Interviewer: The target is a short chain dehydrogenase-like proteobacteria domain-containing protein from Sphingomonas.

Target sequence: MRLILSERDDIAACVRDARARLGTDDSLVVVIRESSDSLFAARARALIAPLAIEAAPLTRINAVLSHNGARAADVEAAISYLETALSTTGQIVEIR

Starting nanobody, numbered sequentially: QVQLVESGGGLVQPGGSLRLSCAASGFTLSKYYVGWFRQDPGKEREFVAALFWSTGTTAYADSVKGRFTISRDNAKNTLYLQMNNPKPEDTAVYYCARETRILSRRDPESYGYWGQGTQVTVSS

Backbone model:
């Protein structure tokens, strides 16, 4: 399952709502796009590890940070990888 | 058969108020965003507001924040949009929608179920 964040989103609240929709064998990939609000991306990066710790071991939480100019195919491949990587949690994959 | 049915559209004066309703039948809302979108002829659908059904977590477009309020009645399986202090630029067809797979509450492409729409016209 994937969660796409906007710069106006309360990151922790959005992750909590997304977790309510996950089953016991599901994982969450948080998709973060680089924006004009540099604090939003930095805040989102800082929250992935603690949110993943909080959700372990039942739910894996990983993130993809898409920088300006990143190809959509590379972003999609990273999301698909993290959705299926059963041993991976708290990871941020950055796509340039 | 799943359905979303909007009602309550019409003509409203600037500074007045109007409440839209969206009755849902035939499917669960409990773990989904349900939202309002609007569209002018020849333009793409624009996000207005969304609500996560079980928690009540809300989001608003900047253009309507402080003026519009999204709410729900769980017993009636009905979503509402209270439109206070409407402006001429709020004139549009308003659609109710439920999110499907991707949790992108502001993106109309993440919504797979749509109502038929209700016209709101703010006189100038």
């Amino acid at each position: 399952m994937r969660l796409i964040l906007s710069e106006r989103d309360d990151i922790a609240a959005c992750v909590r709502d997304a977790r309510a929709r996950l089953g016991t064998d599901d994982s969450l990939v948080v998709v973060i796009r680089e924006s004009s609000d540099s604090l939003f991306a930095a805040r989102a990066r800082a929250l992935i590890a603690p949110l993943a710790i909080e959700a372990a071991p039942l739910t894996r939480i990983n993130a993809v940070l898409s920088h300006n100019g990143a190809r959509a195919a590379d972003v999609e491949a990273a999301i698909s990888y993290l959705e299926t990587a059963l041993s991976t949690t708290g990871q941020i994959v950055e796509i340039r | 058969q799943v359905q979303l049915v909007e009602s309550g559209g019409g003509l409203v004066q600037p500074g007045g108020s109007l409440r839209l309703s969206c009755a849902a039948s035939g499917f669960t809302l409990s773990k989904y965003y349900v939202g309002w979108f609007r569209q002018d002829p020849g333009k793409e659908r624009e996000f207005v507001a969304a609500l996560f059904w079980s928690t009540g977590t809300t989001a608003y477009a900047d253009s309507v924040k402080g003026r519009f309020t999204i709410s729900r009645d769980n017993a009636k399986n009905t979503l509402y949009l209270q439109m206070n202090n409407p402006k001429p630029e709020d004139t549009a067809v308003y659609y109710c929608a439920r999110e499907t797979r991707i949790l992108s509450r502001r993106d109309p492409e993440s919504y797979g179920y749509w109502g038929q729409g209700t016209q709101v016209t703010v006189s100038s």

Designer: All structures and binding effects here are computed, not measured.

Interviewer: Do the binder mutations Tyr32 to Arg, Ile102 to Glu and Leu103 to Ile together weaken or strengthen its grip?

Designer: They greatly weaken the predicted grip. Originally, Tyr32 in CDR1 rests against target Arg21. In CDR3, Ile102 touches target Arg2 and Ile4, while Leu103 nestles between a target strand and helix. The variant has no reliable placement, so the cause is unclear.

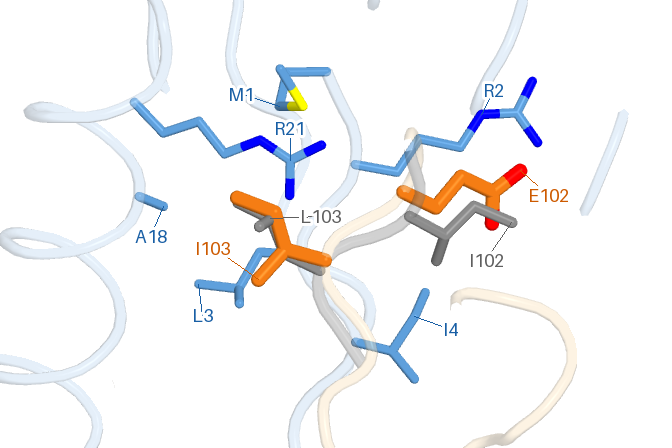
Leu103 to Ile and Ile102 to Glu, with old side chains gray, new ones orange, and target residues, including Arg2, Ile4 and Arg21, blue. These views use one predicted model apiece and draw its polar contacts as dashes; a bond that most other predictions lack is treated as absent in the text.

Interviewer: After Thr100 to Gly and Arg101 to Lys, does the binder attach better?

Designer: No, it is predicted to attach less well. Thr100 hydrogen-bonds to target Arg21 through its backbone, and Arg101 only grazes that residue. Glycine could keep the bond, but the variant's position is too uncertain to tell.

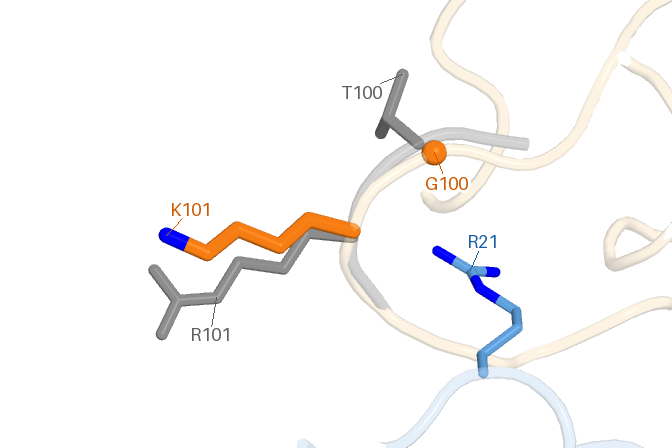
Thr100 to Gly and Arg101 to Lys beside target Arg21.

Interviewer: Are Tyr32 to Gly, Arg101 to Tyr and Arg105 to Lys favourable?

Designer: No, highly unfavourable in the prediction. Glycine removes the ring lying against target Arg21, and lysine may alter Arg105's salt bridge with target Asp9. Without a dependable model of the complex, these are only possibilities.

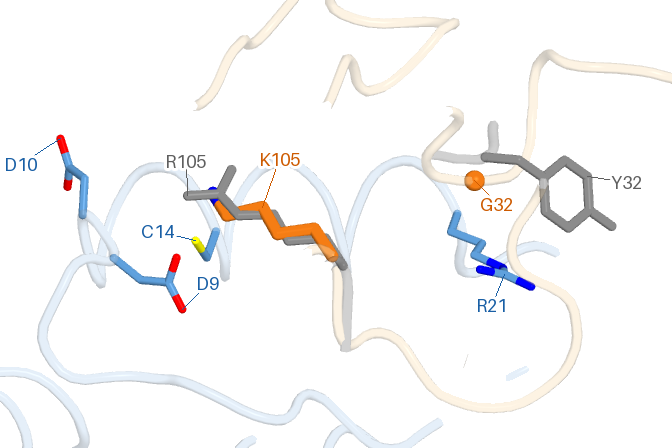
Arg105 to Lys and Tyr32 to Gly near target Asp9, Cys14 and Arg21.

Interviewer: Are Leu103 to Ile, Ser104 to Asn and Arg106 to Lys harmful or helpful?

Designer: Very harmful to the modelled complex, so the starting design stays. Ser104 originally touches target Ile4, and Arg106 lies against target Arg8 while pairing with Asp9. The substitutions look conservative, yet no convincing arrangement emerges to show what changes.

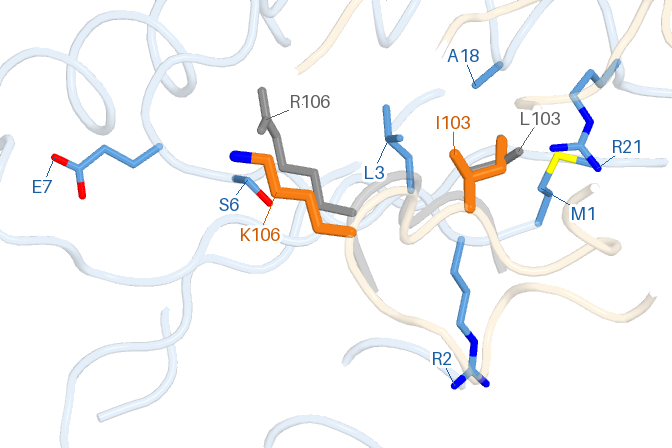
Leu103 to Ile and Arg106 to Lys near target Met1, Leu3, Ser6 and Glu7.

Interviewer: Is binding impaired by Glu99 to Asp, Leu103 to Ile and Arg105 to Ile?

Designer: Not at all; predicted binding is greatly enhanced, making this the best design so far. The shorter Asp99 keeps the salt bridge to target Arg21. Ile103, like leucine, packs against target Met1, Leu3, Ala18 and Arg21, with backbone hydrogen bonds to Arg2 and Ile4. Ile105 trades the bridge to target Asp9 for contact with Cys14, which plausibly suits a nonpolar side chain. Binder Arg101 also gains contacts with target Met1, Arg2 and Asp26, so the credit cannot be divided.

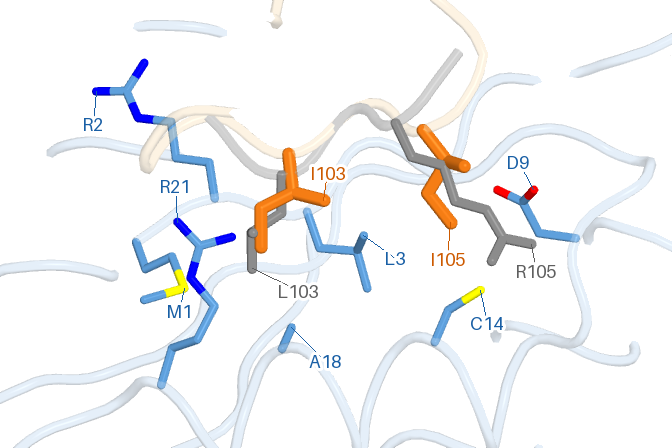
Leu103 to Ile and Arg105 to Ile among target Leu3, Asp9, Cys14 and Ala18.

Interviewer: Building on that, will the target be bound less tightly after Lys31 to Glu, Thr57 to Asn and Thr100 to Arg?

Designer: Yes, much less tightly, by prediction. Glu31 loses lysine's packing on target Ala20 and Arg21 and its hydrogen bond to the Ala20 backbone. Binder Arg101 loses its new contacts too. Asn57 in CDR2 still bonds to target Asp17, and Arg100 keeps the backbone bond to target Arg21, though its positive charge may be unwelcome there.

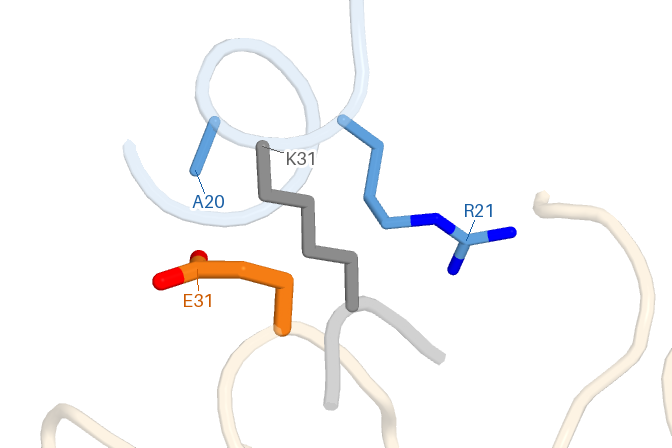
Lys31 to Glu beside target Ala20 and Arg21.

Interviewer: Do Lys31 to Gln, Tyr33 to Gln and Asp99 to Glu weaken or strengthen the grip?

Designer: They weaken the computed grip sharply. All face the target helix: Lys31 at Ala20 and Arg21, Tyr33 brushing Cys14 and Asp17, and Asp99 paired with Arg21. The variant cannot be placed with confidence, leaving the cause open.

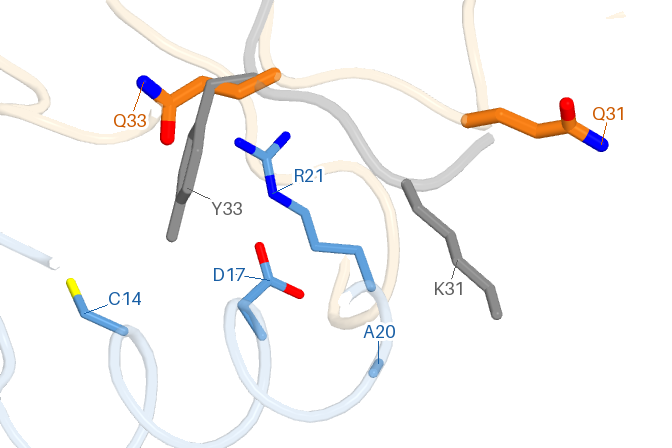
Lys31 to Gln and Tyr33 to Gln near target Cys14, Asp17, Ala20 and Arg21.

Interviewer: Does the binder attach better after Tyr32 to Arg and Thr100 to Gly?

Designer: No, it is expected to attach about as before, so neither is kept. Arg32 packs against target Arg21 as tyrosine does, despite their like charges. Gly100 retains the hydrogen bond to that residue, which needs only backbone.

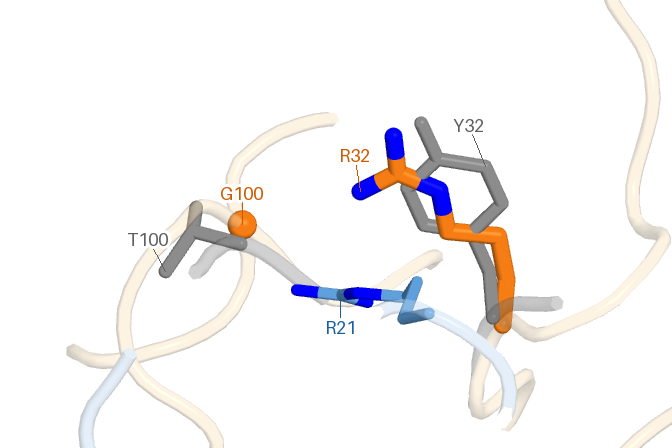
Tyr32 to Arg and Thr100 to Gly around target Arg21.

Interviewer: Are Phe52 to Met and Ile103 to Val favourable?

Designer: Neutral in the prediction, and not carried forward. The smaller Val103 keeps its backbone bonds and touches target Met1 and Leu3, but no longer reaches Ala18 or Arg21. Met52 keeps phenylalanine's contact with target Asp17 and adds Arg21, perhaps compensating.

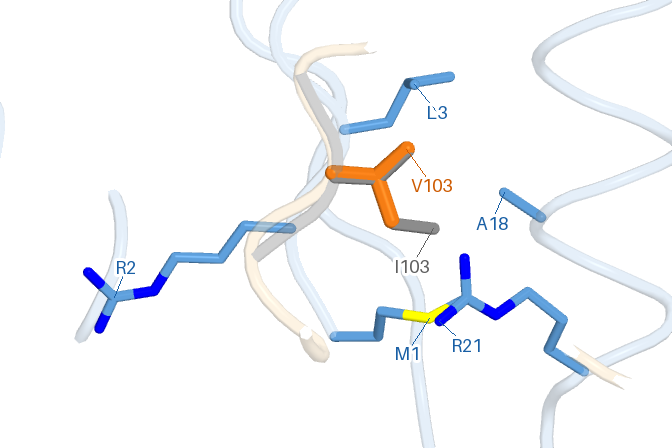
Ile103 to Val among target Met1, Leu3, Ala18 and Arg21.

Interviewer: Are Thr100 to Gly and Ile102 to Glu harmful or helpful?

Designer: Helpful to the modelled complex, giving a new best design so far. Ile102 has only been skimming target Arg2 and Ile4, whereas Glu102 packs against both. Its charge may suit that arginine, though no salt bridge appears. Gly100 keeps the backbone bond to target Arg21. The gain comes despite binder Arg101 losing its hold on target Met1, Arg2 and Asp26.

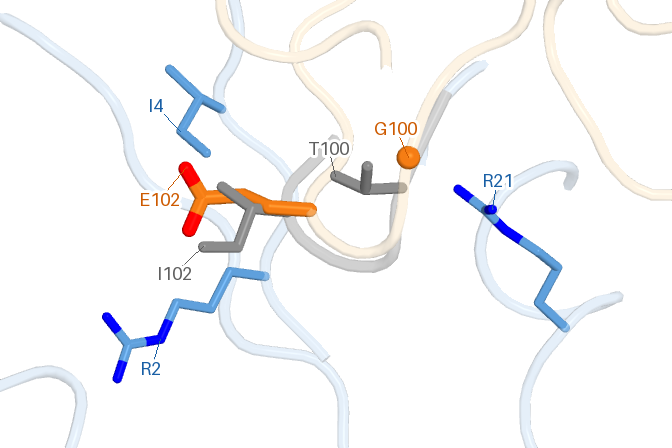
Ile102 to Glu and Thr100 to Gly with target Arg2, Ile4 and Arg21.

Interviewer: From there, is binding impaired by Arg101 to Ser, Glu102 to Met and Ile103 to Ala?

Designer: Yes, predicted binding is impaired. Ala103 loses isoleucine's packing and the backbone bond to target Arg2, keeping only that to Ile4. Met102 leaves the target strand for Asp17, Ala18 and Arg21 on the helix, while position 101 stays peripheral. Alanine is probably too small to anchor the loop.

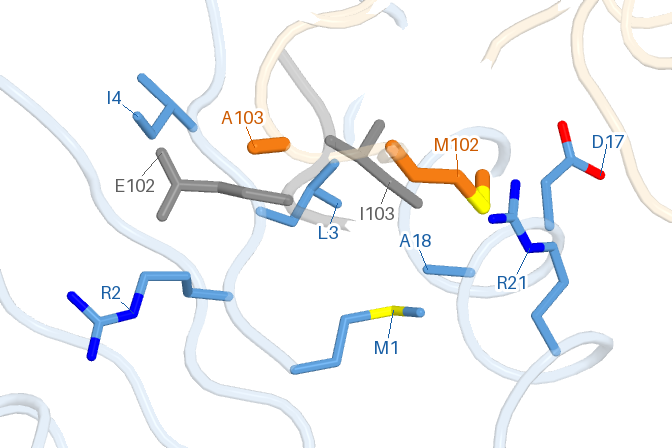
Ile103 to Ala and Glu102 to Met near target Arg2, Ile4, Ala18 and Arg21.

Interviewer: Will the target be bound less tightly after Glu102 to Ile and Ile103 to Leu?

Designer: Yes, less tightly in the model. Leu103 has the same partners as isoleucine, but Ile102 keeps only target Ile4 and loses Arg2. That loss may matter, although a subtler difference in fit at 103 is also possible.

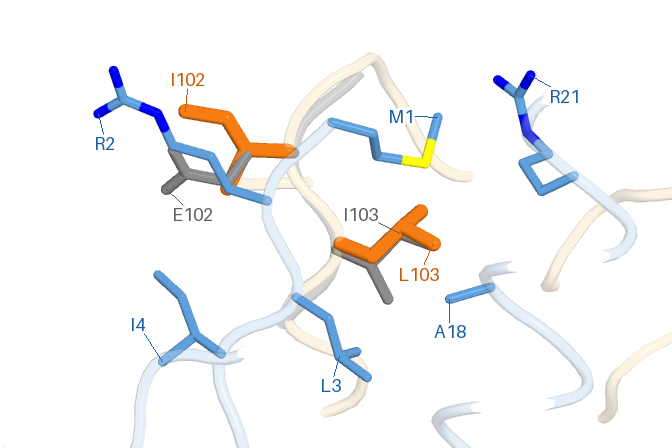
Ile103 to Leu and Glu102 to Ile near target Arg2, Leu3 and Ile4.

Interviewer: Do Glu102 to Ile, Ile103 to Leu and Ile105 to Arg weaken or strengthen the grip?

Designer: They weaken the predicted grip greatly. Only Arg105 distinguishes this from the previous variant, so the larger drop points to it. It touches target Cys14, as isoleucine does, without regaining the Asp9 salt bridge, and binder Ser104 loses contact with target Ile4. An unpaired charge probably suits this spot poorly.

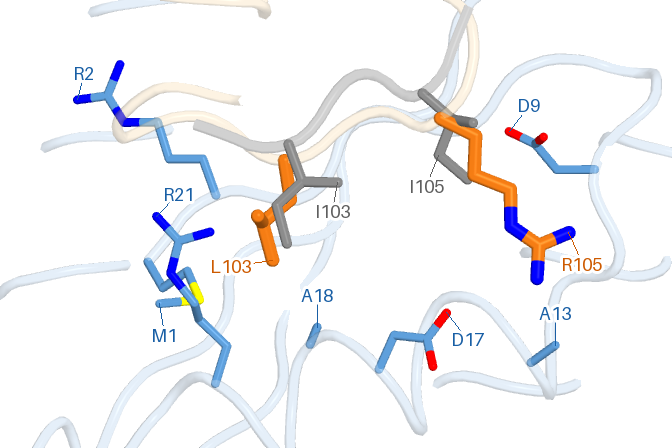
Ile103 to Leu and Ile105 to Arg near target Asp9, Ala13, Asp17 and Ala18.

Interviewer: After Tyr32 to Arg and Glu102 to Tyr, does the binder attach better?

Designer: Yes, it is predicted to attach better, and this becomes the best design so far. Tyr102 keeps glutamate's contacts with target Arg2 and Ile4, and its ring may offer them a broader surface. Arg32 again lies against target Arg21 despite the like charge. Since it earlier belongs to a neutral pair, Tyr102 is the likelier contributor, but neither is isolated.

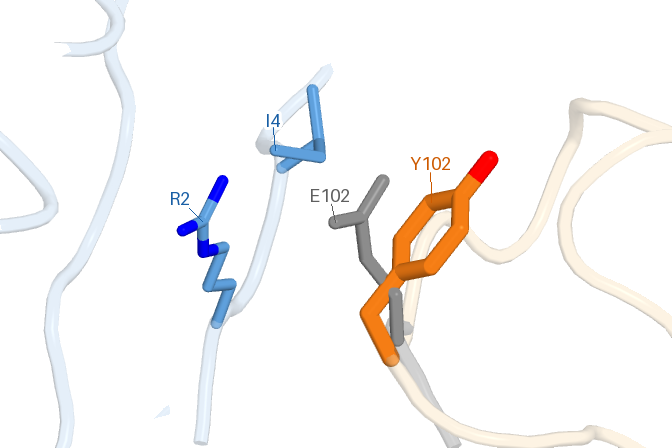
Glu102 to Tyr beside target Arg2 and Ile4.

Interviewer: On that design, are Tyr33 to Leu, Phe52 to His and Ile103 to Ala favourable?

Designer: No, strongly unfavourable for predicted binding. Tyr33 sits lightly by target Cys14 and Asp17, Phe52 rests on Asp17, and Ile103 fills the space between strand and helix. Shrinking them may remove too much packing, but the variant yields no trustworthy placement to check.

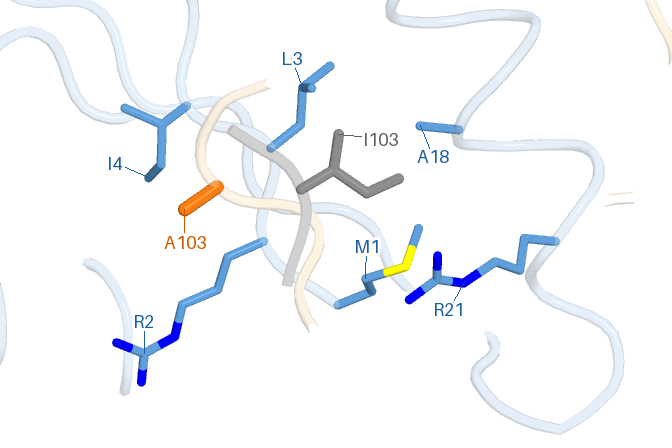
Ile103 to Ala, overlaid on the earlier design's pose, near target Met1, Leu3, Ala18 and Arg21.

Interviewer: Are Thr55 to Asn, Thr57 to Asn and Arg101 to Asp harmful or helpful?

Designer: Helpful in the model, so all are carried forward. Both asparagines preserve the threonines' hydrogen bonds to target Asp17. Binder Tyr33 now bonds to and packs against it too, and Phe52 regains target Ala20. Asp101, like arginine, hardly meets target Met1 and Arg21, though a negative charge may sit more comfortably near Arg21.

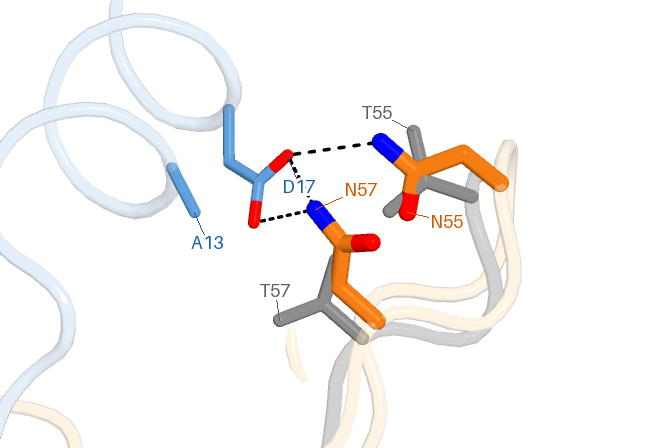
Thr57 to Asn and Thr55 to Asn near target Ala13 and Asp17.

Interviewer: Is binding impaired by Lys31 to Glu, Phe52 to Arg and Ile103 to Met?

Designer: Yes, predicted binding is severely impaired. These replace Lys31 against target Arg21, Phe52 against target Asp17 and Ala20, and the branched anchor at 103. Glu31 and Arg52 might seem to complement the target's charges, but no credible complex results, and the responsible mutation is unknown.

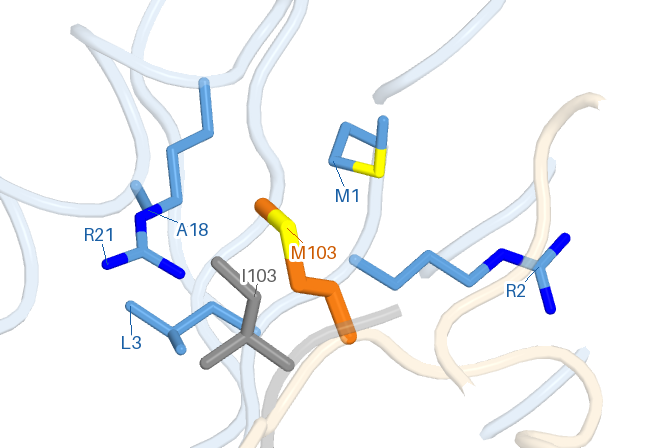
Ile103 to Met among target Met1, Leu3, Ala18 and Arg21.

Interviewer: Which design is best overall?

Designer: The one carrying Arg32, Asn55, Asn57, Asp99, Gly100, Asp101, Tyr102, Ile103 and Ile105. Its interface is confidently modelled, and its predicted binding is far better than at the start.

Final sequence: QVQLVESGGGLVQPGGSLRLSCAASGFTLSKRYVGWFRQDPGKEREFVAALFWSNGNTAYADSVKGRFTISRDNAKNTLYLQMNNPKPEDTAVYYCARDGDYISIRDPESYGYWGQGTQVTVSS

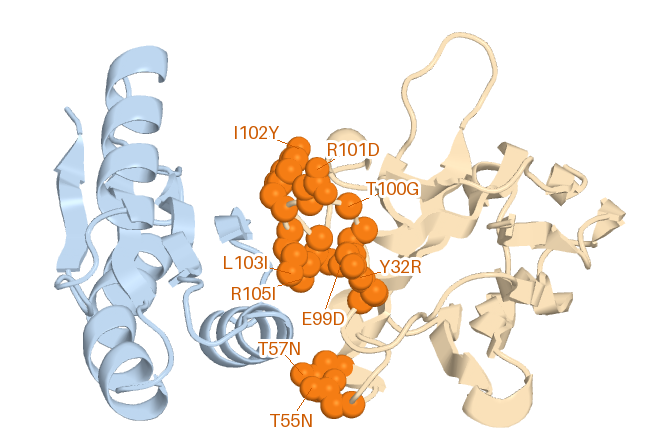
The whole final complex, with the target pale blue, the binder pale orange and side chains that differ from the start as orange spheres.

Interviewer: What does this target want from a binder?

Designer: The predictions favour a branched, nonpolar anchor such as Ile103 between the target's first strand and helix, with backbone bonds to target Arg2 and Ile4. Beside it, they favour Tyr102 across those same residues and Ile105 against target Cys14.

Target Asp17 suits hydrogen-bond donors at binder positions 33, 55 and 57, with Phe52 packed alongside. Target Arg21 takes a salt bridge from Asp99, a backbone bond from Gly100, and packing from Lys31 and Arg32. Binder Arg106 and framework Asp62 pair with target Asp9 and Arg8, respectively.

The predictions argue against arginine at 105 and, less directly, against alanine at 103 or replacing Lys31. Because the mutations come in groups, these are mostly preferences for combinations: Ile103, Gly100 and Arg32 each appear in losing variants as well as in the best design.